# An antibody Fv at the acidic face of a DUF2200 protein

A glutamate projects from a helix of the target, a bacterial DUF2200 domain-containing protein, and meets side chains from both halves of an antibody Fv. More glutamates lie nearby, along with a loop bearing methionine, threonine and leucine. All structures and binding effects described here are predicted by computation, and none is measured.

Target sequence: MHRLFTMSFATIYPLYVQKVERKGHTREELNEVLEWLTGFDEAALERHIAAGTTVQELFEDAQLNPNASLITGVICGIRVEEIEDPLMQKIRYMDKLVDELARGKKMTSILRAA

Starting Fv: VH: QVQLQESGPGLVKPSETLSLTCTVSGFSVDFSSFHWVRQAPGKGLEWLGVINSNGKANYNTPFTSRLTISVDTSKNQFSLKLSSVTAADTAVYYCARQRSSYLKRWGQGTLVTVSS VL: EIVLTQSPDFQSVTPKEKVTITCRASQSVDDSLHWYQQKPDQSPKLLIKHVSFSISGIPSRFSGSGSGTDFTLTINSLEAEDAATYYCQQYSGGYLTFGQGTKLEIK

The two are predicted to dock like this:
Amino acid sequence: MHRLFTMSFATIYPLYVQKVERKGHTREELNEVLEWLTGFDEAALERHIAAGTTVQELFEDAQLNPNASLITGVICGIRVEEIEDPLMQKIRYMDKLVDELARGKKMTSILRAA
Amino acid sequence: QVQLQESGPGLVKPSETLSLTCTVSGFSVDFSSFHWVRQAPGKGLEWLGVINSNGKANYNTPFTSRLTISVDTSKNQFSLKLSSVTAADTAVYYCARQRSSYLKRWGQGTLVTVSS
Amino acid sequence: EIVLTQSPDFQSVTPKEKVTITCRASQSVDDSLHWYQQKPDQSPKLLIKHVSFSISGIPSRFSGSGSGTDFTLTINSLEAEDAATYYCQQYSGGYLTFGQGTKLEIK
């Protein structure tokens, strides 16, 4: 079991906030991206952060956006579309979208549409 | 459900300070950014400023010397103070919650009249 | 400061017509351009986010398009309840601006 799977989302979320805010983007933009990917509404996202939900539990509760499979490209040295472990792929989808927001990619490009 | 409610005096004398409060229910004020927007009678929407979720405020340039936006997390409120008001500051004042880069939830607005 | 200029300022329209409102930005706002409807004595209501993304509960006759500096709100079959003032809005660099508004009235 990868160590990321048992990490608390409450530990990861502030790092994401810091990453996007350093590049001039907002926590609110980050939350829209996270909500798009996971299917959570704002209240559910807040509850998972407050509850210390693990990353594994987070994605078990999520209803992944059906267009998540349109997410491609490299994050952490790996092409996300080539990842075989379903849970690891979902985590790297999340990392990839947050990286795209931090790099200033347009929201209409980040929030994939078919 | 997030609800926003403006409150404060409806009448303010010239040269005094306009002071308004927005009470937020259903959501913590420190988890979002909140804005003040006003609309003079018969005119368009004018953005006044924002208090960001990190506690920092940005103000529209014409108001930087007169405007203060602050948050009170213990009351789940944020507030506006606009000093040295004139008749030109007569408007309906709205508070609004930011989602992403747009304003999703708005208060109902409160009319503030600046008159002797 | 980014200035948003809407056109027209005012339009008298007939039910079932297609209505087009434009918003021009003084510099690129990417896709951080949103549209609001405001009826008399009411708060503004979000219609379209990120240029063209629909909002739950908003009739499908409302659509948005454009990029960069030129944006359009379209009402594909106007209804009497659509008589209102419409605003575009951008948010960049921590600063928000609205267009001056476009008022639609029913003939």
């Amino acid at each position: 079991m990868h160590r990321l799977f048992t990490m608390s989302f409450a530990t990861i979320y502030p790092l994401y906030v810091q990453k996007v805010e350093r590049k001039g983007h907002t926590r609110e933009e980050l939350n829209e991206v996270l909500e798009w990917l996971t299917g959570f509404d704002e209240a559910a996202l807040e509850r998972h952060i407050a509850a210390g939900t693990t990353v594994q539990e987070l994605f078990e509760d999520a209803q992944l956006n059906p267009n998540a499979s349109l997410i491609t490209g490299v994050i952490c040295g790996i092409r996300v579309e080539e990842i075989e472990d379903p849970l690891m792929q979902k985590i790297r989808y999340m990392d990839k979208l947050v990286d795209e927001l931090a790099r200033g990619k347009k929201m209409t490009s980040i929030l994939r549409a078919a | 459900q997030v609800q926003l409610q403006e409150s404060g005096p409806g009448l303010v004398k010239p040269s005094e300070t306009l002071s308004l409060t927005c009470t937020v229910s259903g959501f913590s004020v420190d988890f979002s950014s909140f804005h003040w927007v006003r609309q003079a009678p018969g005119k368009g929407l004018e953005w006044l400023g924002v208090i960001n979720s990190n506690g920092k405020a940005n103000y529209n340039t014409p108001f930087t010397s007169r405007l203060t936006i602050s948050v009170d997390t213990s009351k789940n409120q944020f507030s506006l103070k606009l000093s040295s008001v004139t008749a030109a500051d007569t408007a309906v004042y709205y508070c609004a919650r930011q989602r992403s880069s747009y304003l999703k939830r708005w208060g109902q607005g409160t009319l503030v009249t600046v008159s002797s | 400061e980014i200035v948003l200029t809407q056109s027209p300022d005012f339009q008298s329209v007939t039910p079932k017509e297609k209505v087009t409102i434009t918003c021009r930005a003084s510099q690129s706002v990417d896709d951080s351009l949103h549209w609001y409807q405001q009826k008399p004595d009411q708060s503004p209501k979000l219609l379209i986010k990120h240029v063209s993304f629909s909002i739950s509960g908003i009739p499908s006759r409302f659509s948005g398009s454009g990029s960069g500096t030129d944006f359009t709100l379209t009402i594909n079959s106007l209804e009497a309840e659509d008589a209102a003032t419409y605003y575009c809005q951008q948010y960049s660099g921590g600063y928000l601006t609205f267009g001056q508004g476009t008022k639609l009235e029913i003939k």

Numbering runs sequentially along each chain and follows no antibody scheme. Binder residues are marked heavy-chain or light-chain, and all others, including that glutamate, E32, belong to the target. Each trial is compared with the working design, the best variant up to that point.

## The side chains around E32

In trial 1, light-chain H50Y is predicted to disfavor binding. The CDR-L2 histidine hydrogen-bonds to E32 and rests against both E32 and M107. Tyrosine keeps the bond and the methionine contact but no longer lies against E32, which suggests that the larger ring fits less closely. Histidine stays.

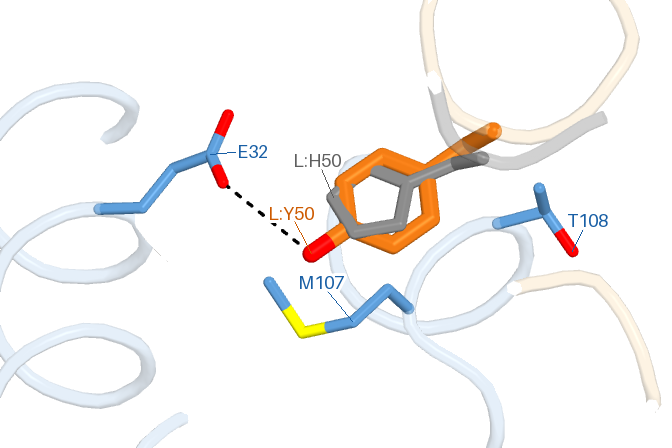
Light-chain H50Y is shown with the old side chain in gray, the new one in orange, and target E32, M107 and T108 in blue. Each close-up shows one of several predicted models, with close polar atoms joined by dashes; a bond that most other predictions lack is treated as absent in the text.

With heavy-chain Y102K, in trial 2, the binder is expected to hold the target far less firmly. The CDR-H3 tyrosine hydrogen-bonds to E32. Lysine might seem a natural partner for a carboxylate, but the variant yields no reliable structure, so its contacts cannot explain the loss. The mutation is dropped.

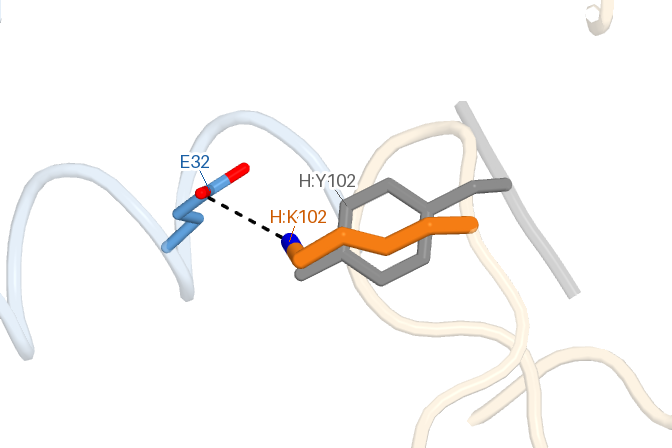
Heavy-chain Y102K is shown beside target E32.

Judged against the working design, the heavy-chain S100Q variant of trial 3 has a far looser predicted hold. The serine, also in CDR-H3, touches E32 and hydrogen-bonds to it. The glutamine variant cannot be placed with confidence, so crowding by the longer side chain is only a possibility. It is set aside.

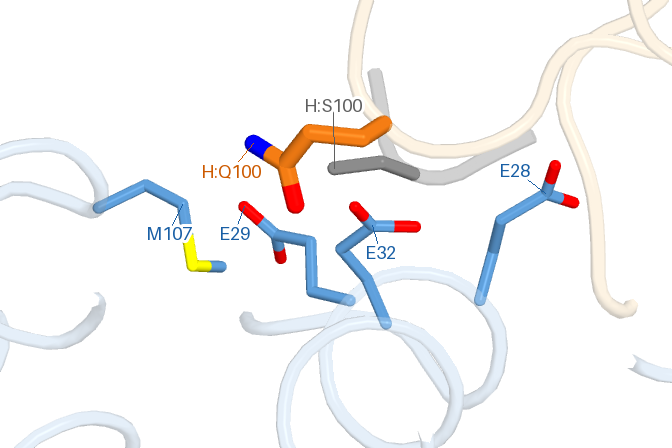
Heavy-chain S100Q appears with target E28, E29, E32 and M107.

Trial 4 makes heavy-chain S100G: computed binding rises sharply. The serine's contacts with E32 give way to a hydrogen bond between the glycine backbone and that of E28. Elsewhere, heavy-chain S53 meets R27, and heavy-chain R105 takes over a salt bridge to E42 from heavy-chain R97. Together with the glutamine result, this suggests that having no side chain lets the loop settle against the helix. The mutation enters the working design.

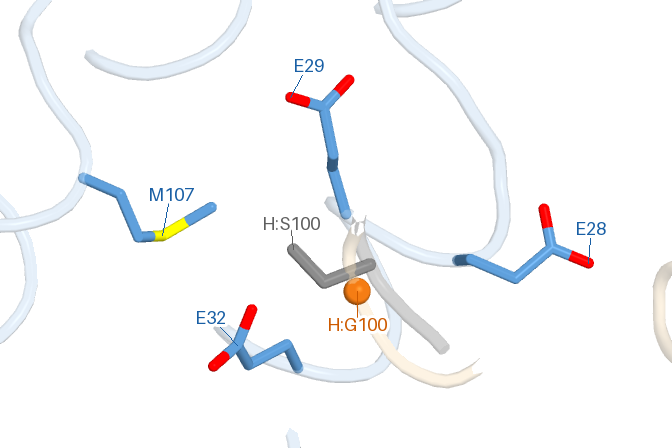
Heavy-chain S100G appears with target E28, E29, E32 and M107.

## The light-chain edge near T108

In trial 5, light-chain S52I favors binding in the model. The CDR-L2 serine has no lasting contact, whereas isoleucine leans on T108 in the target's loop. Its branched hydrocarbon probably covers surface that serine cannot reach. The mutation is carried forward.

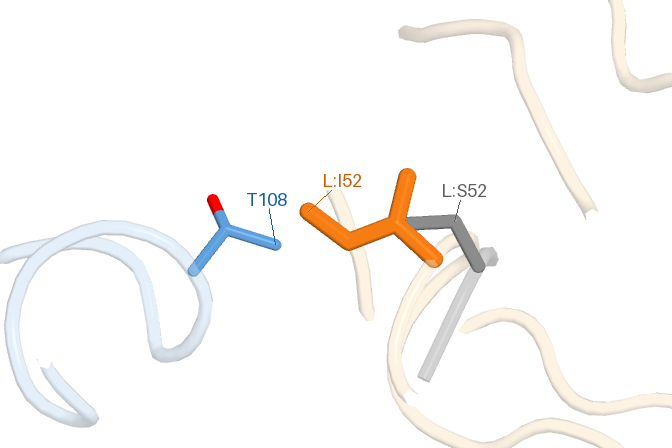
Light-chain S52I is shown beside target T108.

With light-chain S54L, in trial 6, the binder is predicted to hold the target about as firmly as before. Neither residue engages the target steadily, so added hydrocarbon at this point in CDR-L2 seems to find no partner. Serine remains.

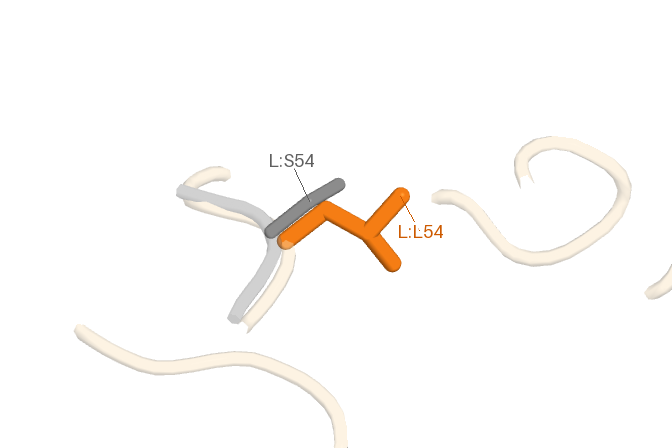
Light-chain S54L is shown with no target residue near enough to draw.

## The CDR3 loops

Against the working design, the heavy-chain R99L variant of trial 7 has a firmer computed hold. The CDR-H3 arginine forms salt bridges with E35 and E42. Leucine gives up both and lies against N31, E32 and E35, while heavy-chain D30 gains a backbone hydrogen bond to R27. Exposed salt bridges pay a price for displacing water, and even glutamates offer methylene groups for packing, which may explain why leucine suits this acidic patch. It joins the working design.

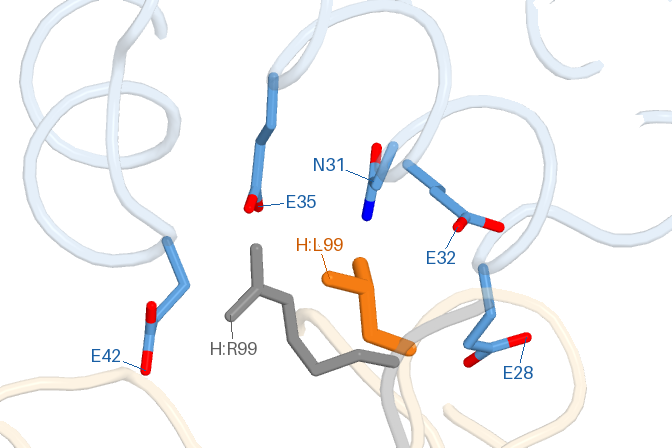
Heavy-chain R99L appears with target E28, N31, E32, E35 and E42.

Trial 8 makes heavy-chain Y102V: predicted binding falls. In the working design, the tyrosine both hydrogen-bonds to E32 and presses against it. Valine, short and without a hydroxyl, does neither. Since lysine also fares poorly, the position appears to need the ring and its polar tip. Tyrosine is retained.

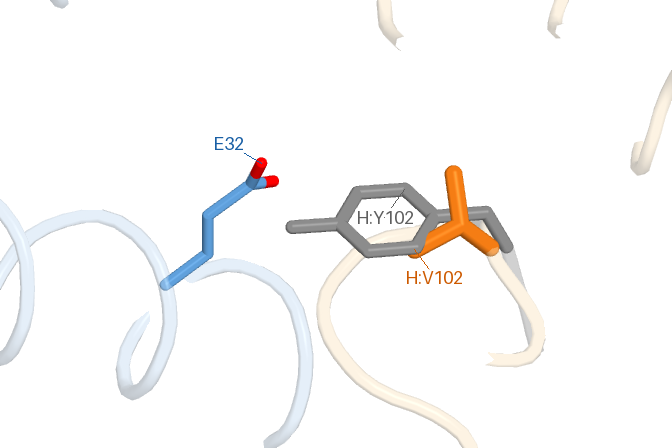
Heavy-chain Y102V is shown beside target E32.

In trial 9, light-chain Y95G has an essentially neutral influence on modelled binding. Neither the CDR-L3 tyrosine nor the glycine makes a persistent contact, so removing this ring apparently takes little from the interface. The working design is unchanged.

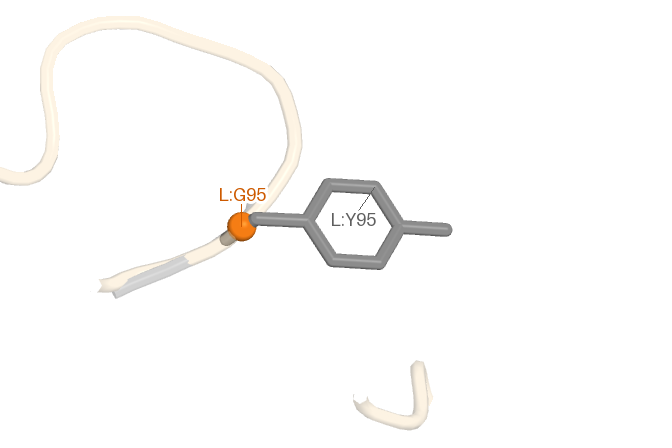
Light-chain Y95G is shown with no target residue within drawing range.

## CDR-H1 and CDR-H2

With heavy-chain F31N, in trial 10, the binder is expected to grip about as firmly. The CDR-H1 phenylalanine nestles among Y13, L45, E46 and I49. Asparagine instead touches R27 and hydrogen-bonds to R27 and E46, while heavy-chain D30 loses its bond to R27. The polar contacts seem roughly to repay the lost nonpolar ones, and phenylalanine stays.

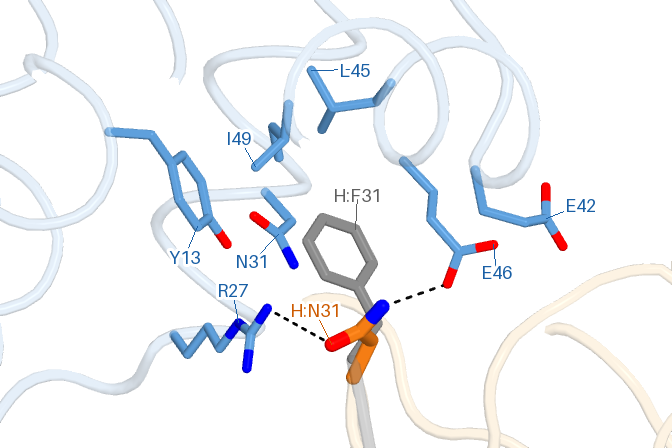
Heavy-chain F31N appears with target Y13, R27, N31, E42, L45, E46 and I49.

Compared with the working design, the heavy-chain N52D variant of trial 11 has a predicted hold neither clearly firmer nor looser. This CDR-H2 position has no stable target contact in either form. Heavy-chain D30 again loses its bond to R27, at no evident cost. The mutation is not adopted.

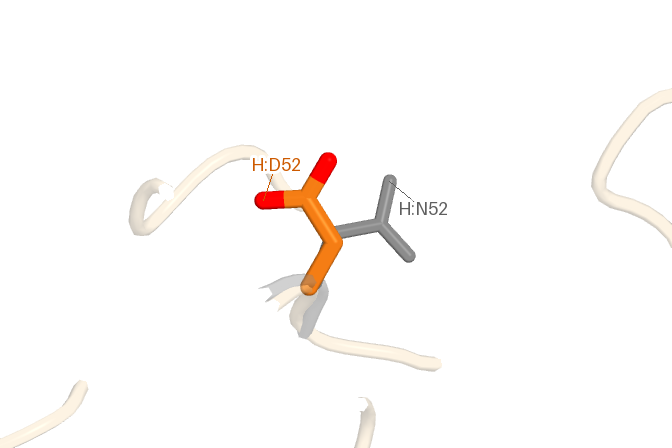
Heavy-chain N52D is shown with no target residue close enough to include.

## Between E32 and M107

Trial 12 makes light-chain H50A: computed binding goes down. Alanine still touches M107 but loses both the hydrogen bond and the packing with E32. Tyrosine at this position also forfeits that packing, so histidine's advantage plausibly lies in bonding to the glutamate while fitting snugly against it. Histidine is kept.

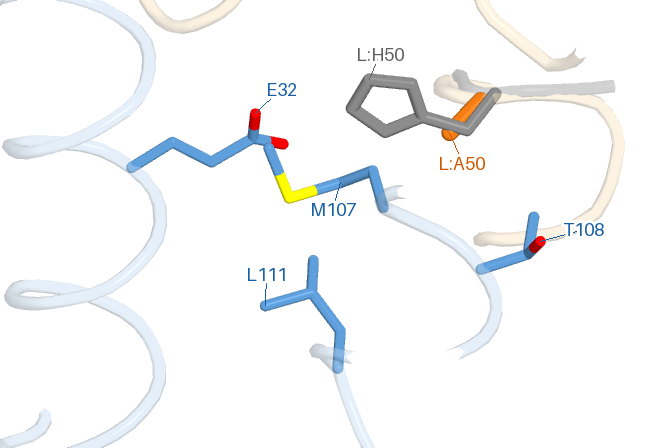
Light-chain H50A appears with target E32, M107, T108 and L111.

## The flanks at E46, E42 and L111

In trial 13, heavy-chain S28I is predicted to have little influence on binding. This CDR-H1 residue hydrogen-bonds to E46 through its backbone, and the bond survives the change of side chain. Isoleucine adds a contact with E46 that brings no clear benefit, so serine remains.

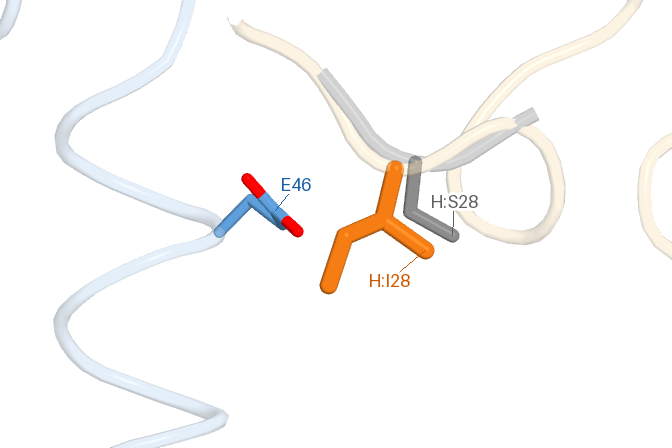
Heavy-chain S28I is shown beside target E46.

With heavy-chain R97K, in trial 14, the modelled binder holds on about as well. The CDR-H3 arginine lies against E42 and forms a salt bridge with it. Lysine keeps only the bridge, while heavy-chain L99 shifts its packing from E35 to E42. Either cation appears to serve, and arginine is left in place.

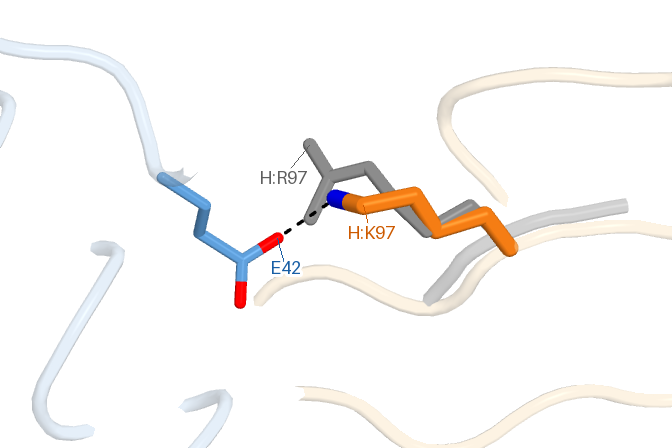
Heavy-chain R97K is shown beside target E42.

Judged against the working design, the light-chain F53M variant of trial 15 has much the same predicted hold. The CDR-L2 phenylalanine covers T108 and L111. Methionine reaches only L111, and light-chain D31 gains a contact with M107. A flexible nonpolar side chain seems an adequate substitute, but it is not carried forward.

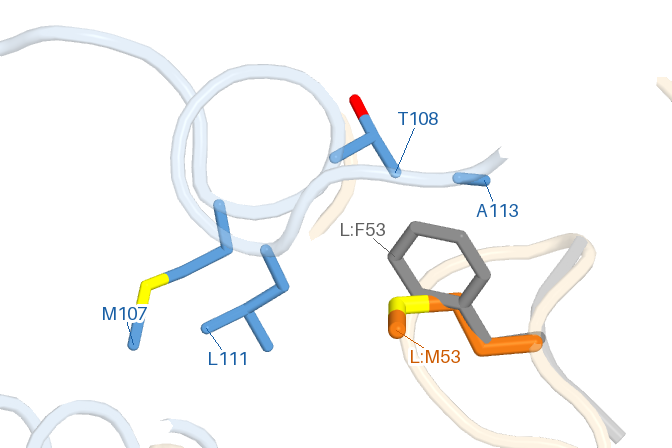
Light-chain F53M appears with target M107, T108, L111 and A113.

## The interface as a whole

The best design of the series combines heavy-chain R99L, heavy-chain S100G and light-chain S52I. Its interface is modelled with confidence, and its predicted binding is far better than that of the starting Fv.

Final Fv: VH: QVQLQESGPGLVKPSETLSLTCTVSGFSVDFSSFHWVRQAPGKGLEWLGVINSNGKANYNTPFTSRLTISVDTSKNQFSLKLSSVTAADTAVYYCARQLGSYLKRWGQGTLVTVSS VL: EIVLTQSPDFQSVTPKEKVTITCRASQSVDDSLHWYQQKPDQSPKLLIKHVIFSISGIPSRFSGSGSGTDFTLTINSLEAEDAATYYCQQYSGGYLTFGQGTKLEIK

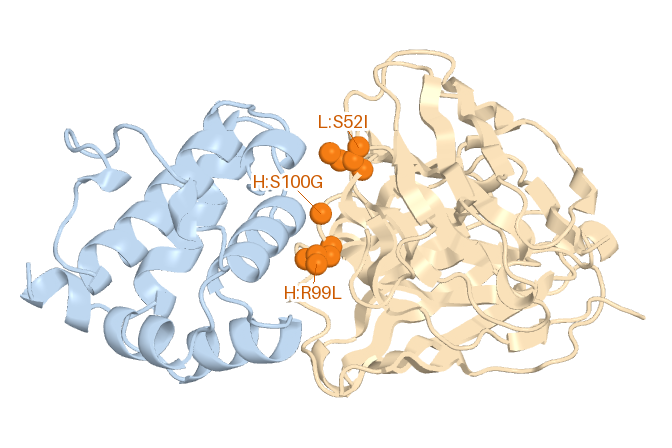
The final complex is shown with the target in pale blue, the binder in pale orange, and the side chains that differ from the start as orange spheres.

The predictions favor a binder that surrounds E32 with closely fitting polar rings, heavy-chain Y102 and light-chain H50. Along the same helix, they favor glycine at heavy-chain 100, whose backbone bonds to E28, and leucine over arginine at heavy-chain 99. At the target's loop, they favor a nonpolar side chain at light-chain 52 that reaches T108. Light-chain K49 pairs with E32, heavy-chain S33 bonds to E28 and light-chain D31 bonds to M107 and T108, although no trial tests these three.

The flanks allow more choice: arginine or lysine at heavy-chain 97, phenylalanine or asparagine at heavy-chain 31, and phenylalanine or methionine at light-chain 53. Mutations that stay out of contact bring no predicted gain. The changes to avoid are replacing either ring at E32, placing a long side chain at heavy-chain 100, and adding positive charge merely because the target is acidic.